# Changing an antibody Fv against a DUF306 protein, step by step

The target was a DUF306 domain-containing protein from Corynebacterium halotolerans.

Target sequence: MAVGAAAGALLLCGCDSPPGEDAPDPEGTWGSREPGHPELTLEADGRAHGTDGCNQFTGSWYLADTEITFVDMTSTLMACENVDDWFADAATATIDDDTMHCFDAAGREIGTLPRQG

Starting Fv, numbered sequentially along each chain: VH: DVQLQESGPSLVKPSQTLSLTCSVTGDLVKDARWSWIRKFPGNRLEYMGYVNNKGDTRYNPSLKSRISITRDTSKNQYYLDLNSVTTEDTATYYCANYGLTYWGQGTLVTVSA VL: DIVLTQSPATLSVTPGNSVSLSCRASQSVVKLLHWYQQKSHESPRLLIKYATTLESGIPSRFSGSGSGTDFTLSINSVETEDFGMYFCQQTMSFPWTFGGGTKLEIK

Predicted complex (target, then binder):
């Protein structure tokens, strides 16, 4: 257990653990189970899968420093009306507590996903 | 269609502050993350830093005490300030988006007495 | 900082021939390695992202391979518009760093 983040950086935070500052915890399920909404599962072995609200997707994720990168994402090709499938454009993400902030390839923030329980 | 354009002086004296503006069209500065990169004589590229869509910055440690990146979302611009320049700061400076898929045309800044 | 070493420094080629450019990282960058082209008097242009993924609008004669520390950009049947500088870049560890470049020139 090499959690060496104790030096000085904890003075302003009342949390019981400092590792969220240096080591985000991307593994798990993000988003909503409701139809028409994005849901993303990040597996410990680097697999990513879920839905953008319309299509199912699979791919990989990497954590580089504090940023998640989605790589080799492939999806089904359904057409859905009245679905905002914004997650289909996601290229990277960052984590702020229980919120994942998703960005497209150009660097524009395009949406957020809450952590699921 | 996103376009970026650098502007500012082409000549700066040693010890002064190098100040550049990046004007953005086709996207909103407030909604994205934006970079500054420079290319030295001899083709060496250096990533200088970025400003994110909340206005927070991250800087190359080699520049941390001298660099400032700021933005004015009402003008749809972001800025580079590099303090205490020397002749070693002579380079072509580029603004670009975070993903480095859109680049400005670059502006040569010469630091000379 | 992660150092990226590109070789050769200069590569002379007759149009129509194929070439490979090397980028070696001082430590693993997994697949977070990207390739750019810069022609004279132009800004850099992204060619390949994440080691192997061709950027939209880039001709299919360009391809990338590798992971970890050893990466290759291949140009199949070089065209006259391909001459210029080629840089690799890593986004595994900040500060993000570029290789020293390979100059592709006409033989």
């Amino acid at each position: 257990m090499a959690v060496g983040a104790a030096a000085g950086a904890l003075l302003l935070c009342g949390c019981d653990s400092p590792p969220g500052e240096d080591a985000p915890d991307p593994e798990g399920t993000w988003g909503s189970r409701e139809p028409g909404h994005p849901e993303l599962t990040l597996e410990a072995d680097g697999r990513a899968h879920g839905t953008d609200g319309c299509n199912q997707f699979t791919g990989s994720w990497y954590l580089a420093d504090t940023e998640i990168t989605f790589v080799d994402m492939t999806s089904t090709l359904m057409a859905c009306e009245n679905v905002d499938d914004w997650f289909a454009d996601a290229a990277t993400a960052t984590i702020d507590d229980d919120t994942m902030h998703c960005f497209d390839a150009a660097g524009r923030e395009i949406g957020t996903l809450p952590r699921q329980g | 269609d996103v376009q970026l354009q650098e502007s500012g002086p082409s000549l700066v004296k040693p010890s002064q502050t190098l100040s550049l503006t990046c004007s953005v069209t086709g996207d909103l500065v407030k909604d994205a993350r934006w970079s500054w990169i420079r290319k030295f004589p001899g083709n060496r590229l250096e990533y200088m830093g970025y400003v994110n869509n909340k206005g927070d910055t991250r800087y190359n440690p080699s520049l941390k005490s001298r660099i400032s990146i700021t933005r004015d979302t009402s003008k749809n611009q972001y800025y580079l300030d590099l303090n205490s320049v020397t002749t070693e700061d002579t380079a072509t400076y580029y603004c670009a988006n975070y993903g480095l898929t859109y680049w400005g045309q670059g502006t040569l800044v010469t630091v000379s007495a | 900082d992660i150092v990226l070493t590109q070789s050769p420094a200069t590569l002379s080629v007759t149009p129509g021939n194929s070439v490979s450019l090397s980028c070696r990282a001082s430590q693993s960058v997994v697949k977070l390695l990207h390739w750019y082209q810069q022609k004279s008097h132009e800004s850099p242009r992204l060619l390949i992202k994440y080691a192997t993924t061709l950027e939209s609008g880039i001709p299919s004669r360009f391809s990338g391979s590798g992971s970890g520390t050893d990466f290759t950009l291949s140009i199949n049947s070089v065209e006259t518009e391909d001459f210029g500088m080629y840089f690799c870049q890593q986004t595994m560890s900040f500060p993000w760093t570029f290789g020293g470049g390979t100059k592709l020139e006409i033989k």

All structures and binding outcomes here were computed, and none was measured.

## Step 1: light T53->I

Light T53, in CDR-L2, only grazed target D72. With isoleucine there, the design ranked worse, and the starting Fv remained the template. The contact stayed marginal, so the cause was unclear, though a hydrophobic group may have been a poor neighbour for a carboxylate.

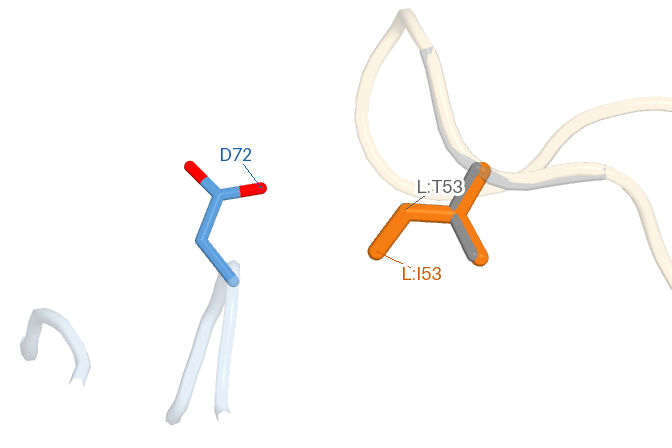
Light T53->I near target D72, with the old side chain in gray, the new one in orange and the target in blue. Only one of the repeated predictions is pictured each time, with dashes for its possible hydrogen bonds; some don't hold up in repeat predictions, and the text doesn't count them.

## Step 2: heavy N53->R

Arginine replaced heavy N53, a CDR-H2 residue hydrogen-bonded to target E109. The change was predicted to impair binding severely and was dropped. No reliable pose emerged. Although its charge complemented glutamate, arginine may have been too long for the space.

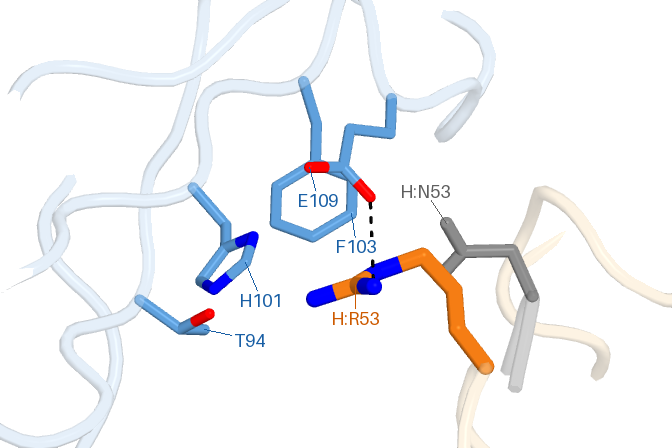
Heavy N53->R with target T94, H101, F103 and E109.

## Step 3: light Y50->H

Light Y50 in CDR-L2 lay against target strand residues T69 and V71. The histidine variant was a better predicted binder and became the template. Histidine kept both contacts, while the pose shifted and light L32 gained packing against target Y62. The smaller ring probably let the light chain settle more snugly on the strands.

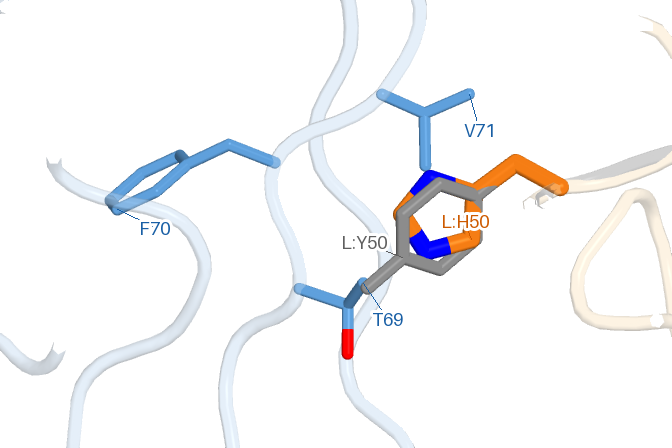
Light Y50->H with target T69, F70 and V71.

## Step 4: heavy R58->K and light V30->G

Heavy R58 in CDR-H2 formed a salt bridge with target D65, and light V30 in CDR-L1 rested on target Y62. Together, the changes were predicted to boost binding, and both were carried forward.

The lysine and glycine only brushed those partners, but in a shifted pose light K31 packed against target Y62 and hydrogen-bonded to it through its own backbone. Removing the valine may have let the loop approach, although neither change was tested alone.

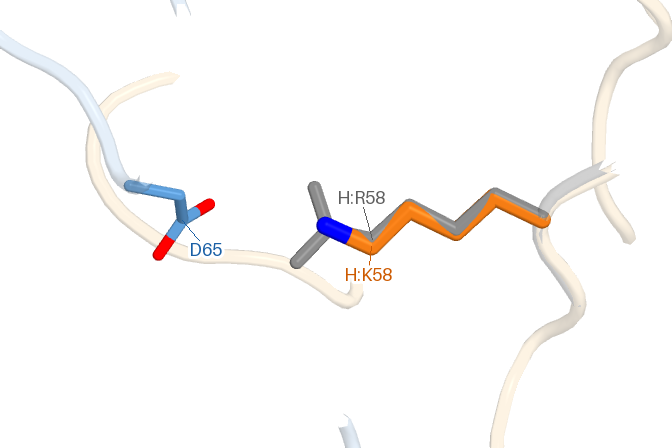
Heavy R58->K beside target D65.

## Step 5: heavy D27->E

Heavy D27 in CDR-H1, salt-bridged to target R108, was lengthened to glutamate. The design ranked about the same, so the template kept aspartate. Glutamate preserved the bridge and added packing against that arginine, while heavy A32 lost its own. The gain and loss plausibly cancelled.

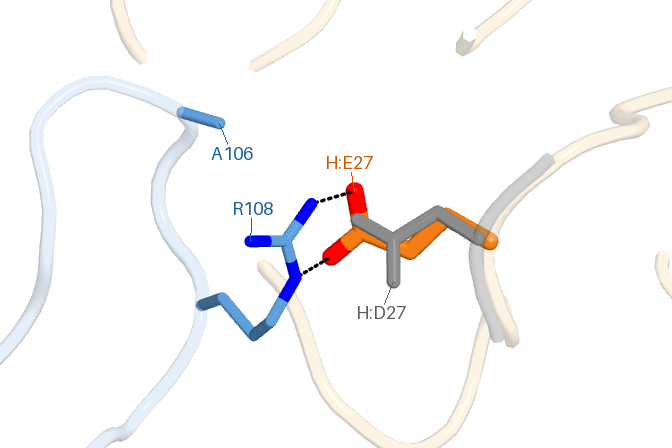
Heavy D27->E with target A106 and R108.

## Step 6: heavy R33->P

Heavy R33 in CDR-H1 engaged the target through a salt bridge to E67, a hydrogen bond to T92, packing against F103 and a backbone-to-backbone hydrogen bond with G107. Proline ranked far worse and was discarded.

The complex could not be modelled with confidence. Proline lacks both a positive charge and a backbone NH, and it restricts loop shape, so it probably disrupted several interactions at once.

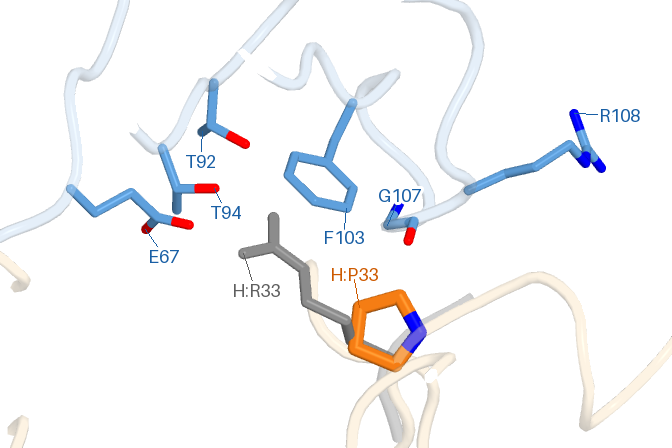
Heavy R33->P, overlaid on the template's pose, with target E67, T92, F103 and G107.

## Step 7: heavy A32->E and light F94->N

Heavy A32 in CDR-H1 sat against target R108, while the backbone of light F94 in CDR-L3 hydrogen-bonded to target D65. The double variant was a much poorer predicted binder and was set aside. Its pose was uncertain. Glutamate may have crowded the target loop, but the loss of the phenylalanine could also have mattered.

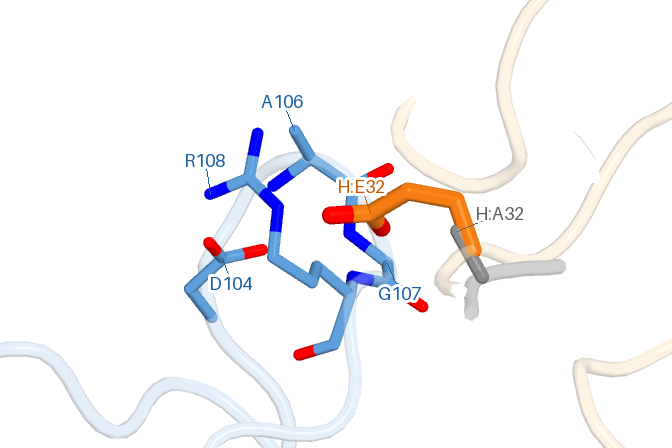
Heavy A32->E, overlaid on the template's pose, with target D104, A106, G107 and R108.

## Step 8: heavy R33->Y and light H50->Y

Tyrosine replaced heavy R33, the partner of target E67, T92, F103 and G107, and returned in place of light H50, which by now leaned on target V71. The pair was predicted to diminish binding and was not kept.

Heavy Y33 packed against target F103 and G107 without arginine's polar bonds, light Y50 covered target T69 and V71, and heavy A32 lost its packing with target R108. Losing the salt bridge and undoing step 3 may both have contributed.

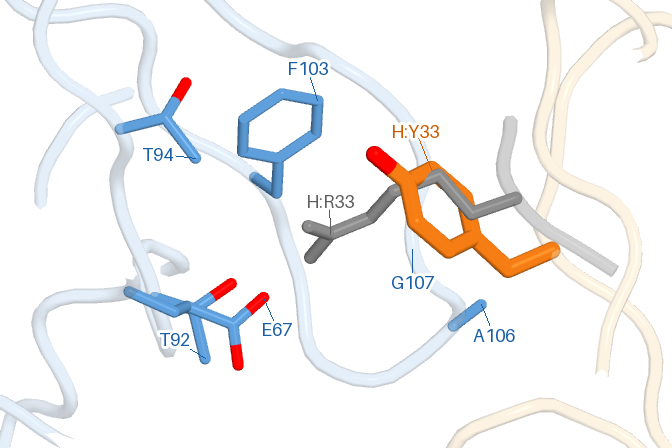
Heavy R33->Y with target E67, T92, F103 and G107.

## Step 9: heavy Y98->H and light M92->V

Heavy Y98 in CDR-H3 lay against target E67 and hydrogen-bonded to it, while light M92 in CDR-L3 skimmed target L63, A64 and D65. This combination ranked far worse, and the template stood.

Histidine kept the hydrogen bond but not the packing, and valine contacted target A2 instead. A smaller ring or a branched side chain may have fitted poorly, but their effects could not be separated.

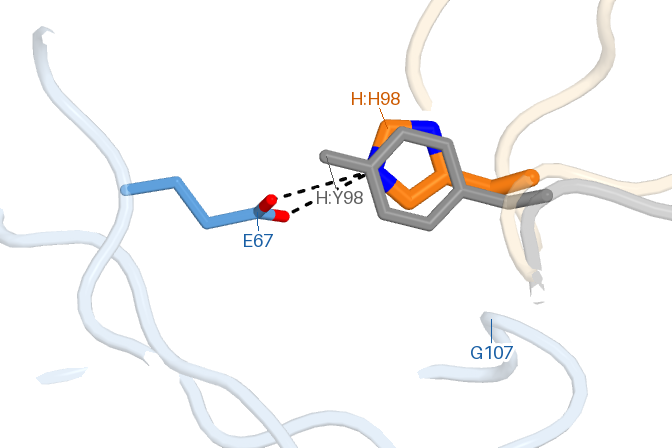
Heavy Y98->H with target E67 and G107.

## Step 10: light K49->Y

Light K49, a framework residue, made glancing contact with target A105. Tyrosine left predicted binding essentially unchanged and was not adopted. It found no stable partner, and several contacts disappeared: heavy A32 with target R108, heavy N53 with target E109, and the packing of heavy Y98 against target E67. Those interactions may have contributed little.

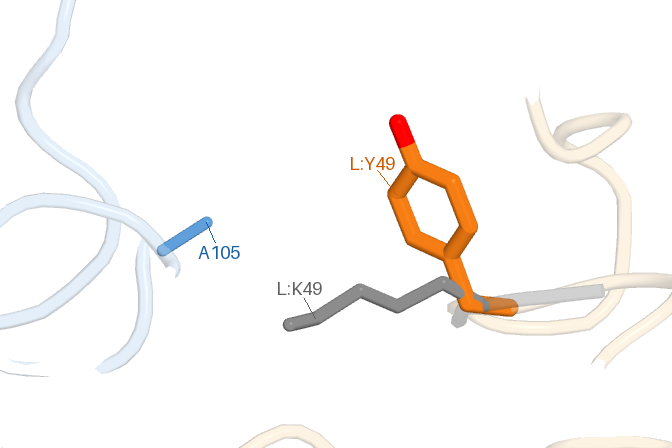
Light K49->Y near target A105.

## Step 11: heavy D31->S

Heavy D31 in CDR-H1 shared a backbone-to-backbone hydrogen bond with target E109. With serine, the Fv was predicted to bind much worse, so aspartate stayed.

Serine lost that bond and only grazed target R108, and light K31 no longer packed against target Y62. Since serine has the same backbone groups, aspartate probably helped position the loop, perhaps through attraction to target R108.

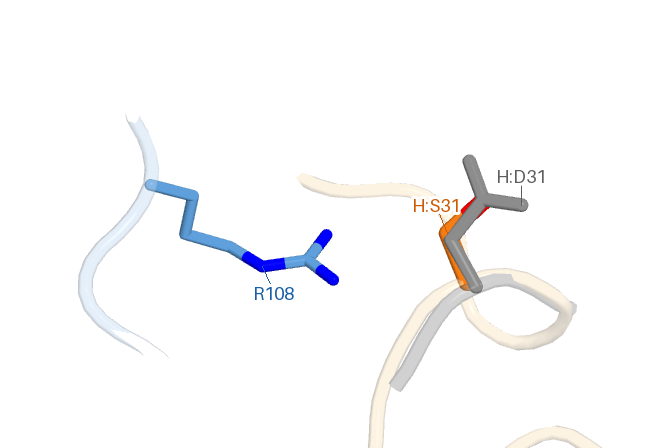
Heavy D31->S beside target R108.

## Step 12: heavy R33->L

Leucine took the place of heavy R33, which contacted target E67, T92, F103 and G107. The result was a poorer predicted binder, and arginine was retained. The pose moved, leaving leucine against target G107 alone. Like proline and tyrosine, it could not pair with the charge of target E67, a likely shared weakness.

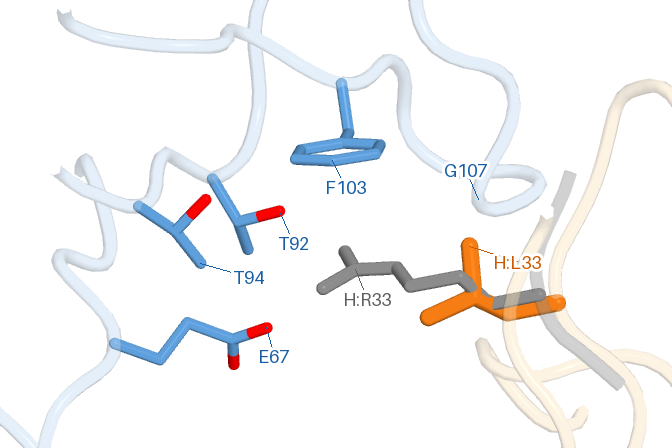
Heavy R33->L with target E67, T92, F103 and G107.

## Step 13: heavy A32->D

Heavy A32, nestled against target R108, became aspartate. This was predicted to diminish binding sharply and was rejected. No dependable pose was found. Despite the nearby arginine, a carboxylate may have been costly to bury beside the target's backbone carbonyls, which would also fit step 7.

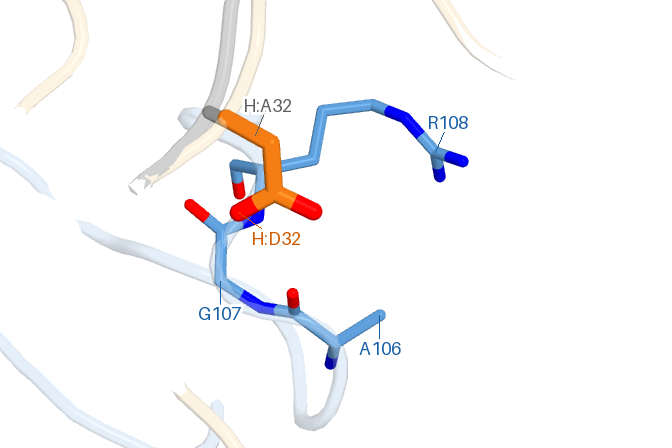
Heavy A32->D, overlaid on the template's pose, with target A106, G107 and R108.

## Step 14: heavy A32->S

The same alanine, packed against target R108, was changed to serine. The variant ranked about level with the template, which was kept. Serine preserved the packing and hydrogen-bonded to the backbone of target G107 and R108. It was apparently small enough to fit, but its new bonds may only have repaid the cost of shedding water.

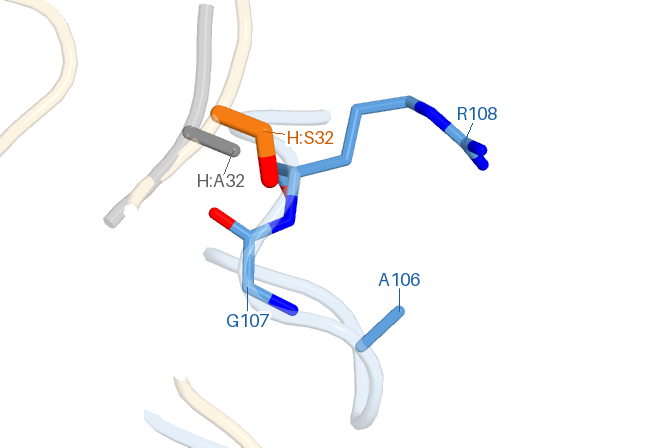
Heavy A32->S with target A106, G107 and R108.

## Step 15: heavy Y98->W

Tryptophan replaced heavy Y98, which met target E67 through packing and a hydrogen bond. The change was predicted to improve binding and joined the template.

Tryptophan lay against target A106 instead, as heavy A32 now did, and heavy R33 gained a backbone-to-backbone hydrogen bond with that residue. Heavy R33 lost its packing with target F103, and heavy N53 its bond to target E109. A closer fit around target A106 seemingly outweighed these losses.

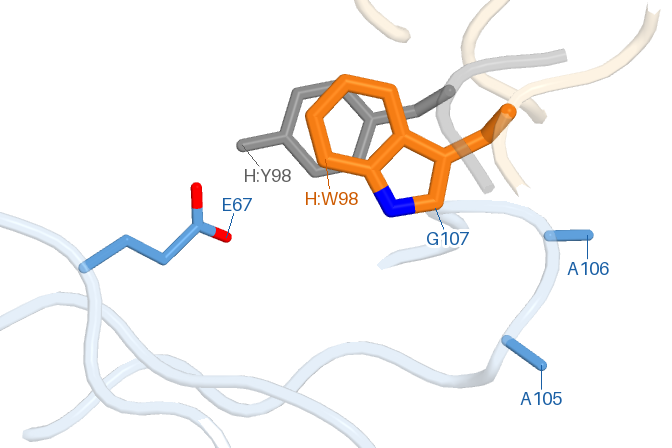
Heavy Y98->W with target E67, A105, A106 and G107.

## Step 16: heavy N53->R

In the new template, heavy N53 only brushed target F103, G107 and E109. Arginine ranked far worse, as in step 2, and was dropped. Again no trustworthy pose emerged. With no hydrogen bond left to lose, arginine's bulk or charge was the likelier problem.

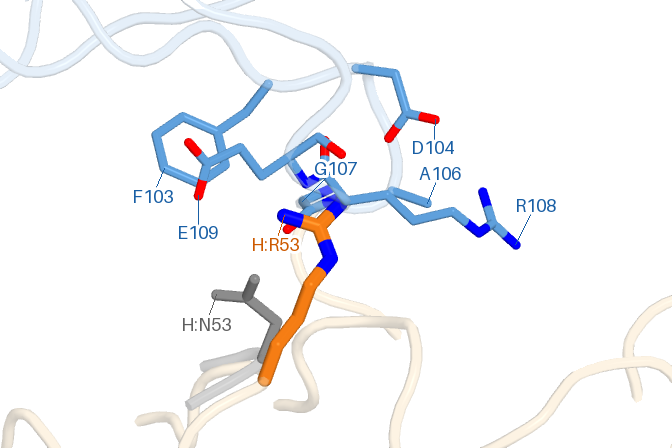
Heavy N53->R, overlaid on the template's pose, with target F103, G107 and E109.

## Step 17: heavy A32->G and heavy G99->T

Heavy A32 rested on target A106, and heavy G99 in CDR-H3 just reached target A105. The two changes were predicted to impair binding, and neither was kept.

Threonine hydrogen-bonded to the backbone of target A105, but heavy G32 only skimmed target A106 and G107, and heavy R33 lost its backbone bond to the former and its packing against the latter. The missing methyl group, the added threonine or both may have loosened the hold on this loop.

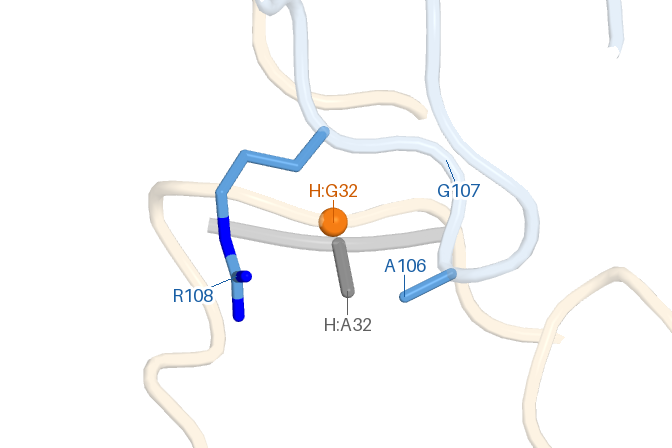
Heavy A32->G with target A106, G107 and R108.

## Step 18: light T91->M

Light T91 in CDR-L3 had only faint contact with target A64. Methionine made a far poorer predicted binder, leaving the template unchanged.

Its own contact stayed faint, but heavy A32 and R33 lost their hold on target A106 and G107. Heavy D31 regained its backbone bond with target E109, and heavy R33 its contacts with target T92 and F103. The longer side chain may have acted indirectly, disturbing the arrangement reached in step 15.

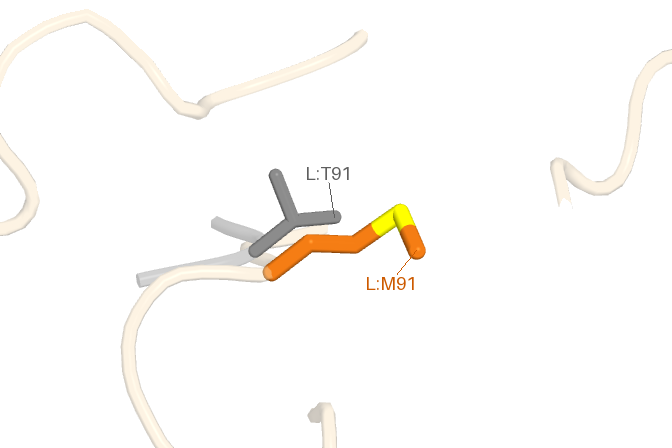
Light T91->M, with no target residue near enough to be drawn.

## What the predictions favor

The best design came from step 15 and ranked far better than the start, with a confidently modelled interface. It carried heavy R58->K and Y98->W, and light V30->G and Y50->H.

Final Fv: VH: DVQLQESGPSLVKPSQTLSLTCSVTGDLVKDARWSWIRKFPGNRLEYMGYVNNKGDTKYNPSLKSRISITRDTSKNQYYLDLNSVTTEDTATYYCANWGLTYWGQGTLVTVSA VL: DIVLTQSPATLSVTPGNSVSLSCRASQSVGKLLHWYQQKSHESPRLLIKHATTLESGIPSRFSGSGSGTDFTLSINSVETEDFGMYFCQQTMSFPWTFGGGTKLEIK

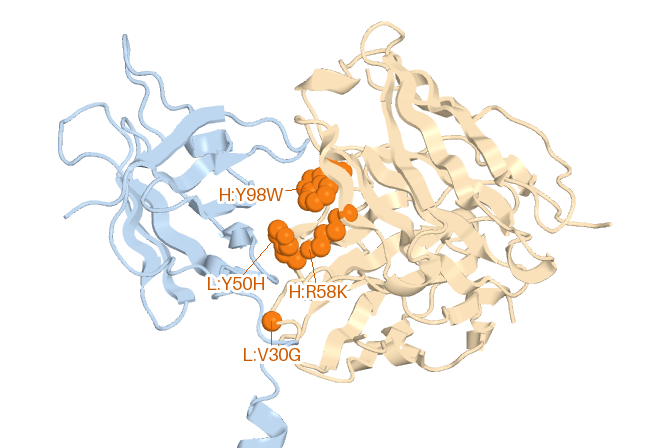
The final complex, with the target in pale blue, the binder in pale orange and the changed side chains as orange spheres.

At the target's A105 to E109 loop, the predictions favored tryptophan at heavy 98, a small uncharged side chain such as alanine or serine at heavy 32, and arginine at heavy 33, which also reached target E67. Near target R108, they favored aspartate at heavy 31 and accepted either acid at heavy 27.

Along the target's strands, light K31, L32 and H50 covered target Y62, T69 and V71, with the lysine also bridging to target D72, while the backbone of light F94 bonded to target D65. The predictions preferred histidine to tyrosine at light 50, and favored glycine at light 30 paired with lysine at heavy 58.

They argued against an acid at heavy 32, serine at heavy 31, arginine at heavy 53, isoleucine at light 53, methionine at light 91 and every tested replacement of heavy R33. Overall, they favored a close fit to the target's loop and strands over adding a charge simply because an opposite one lay nearby.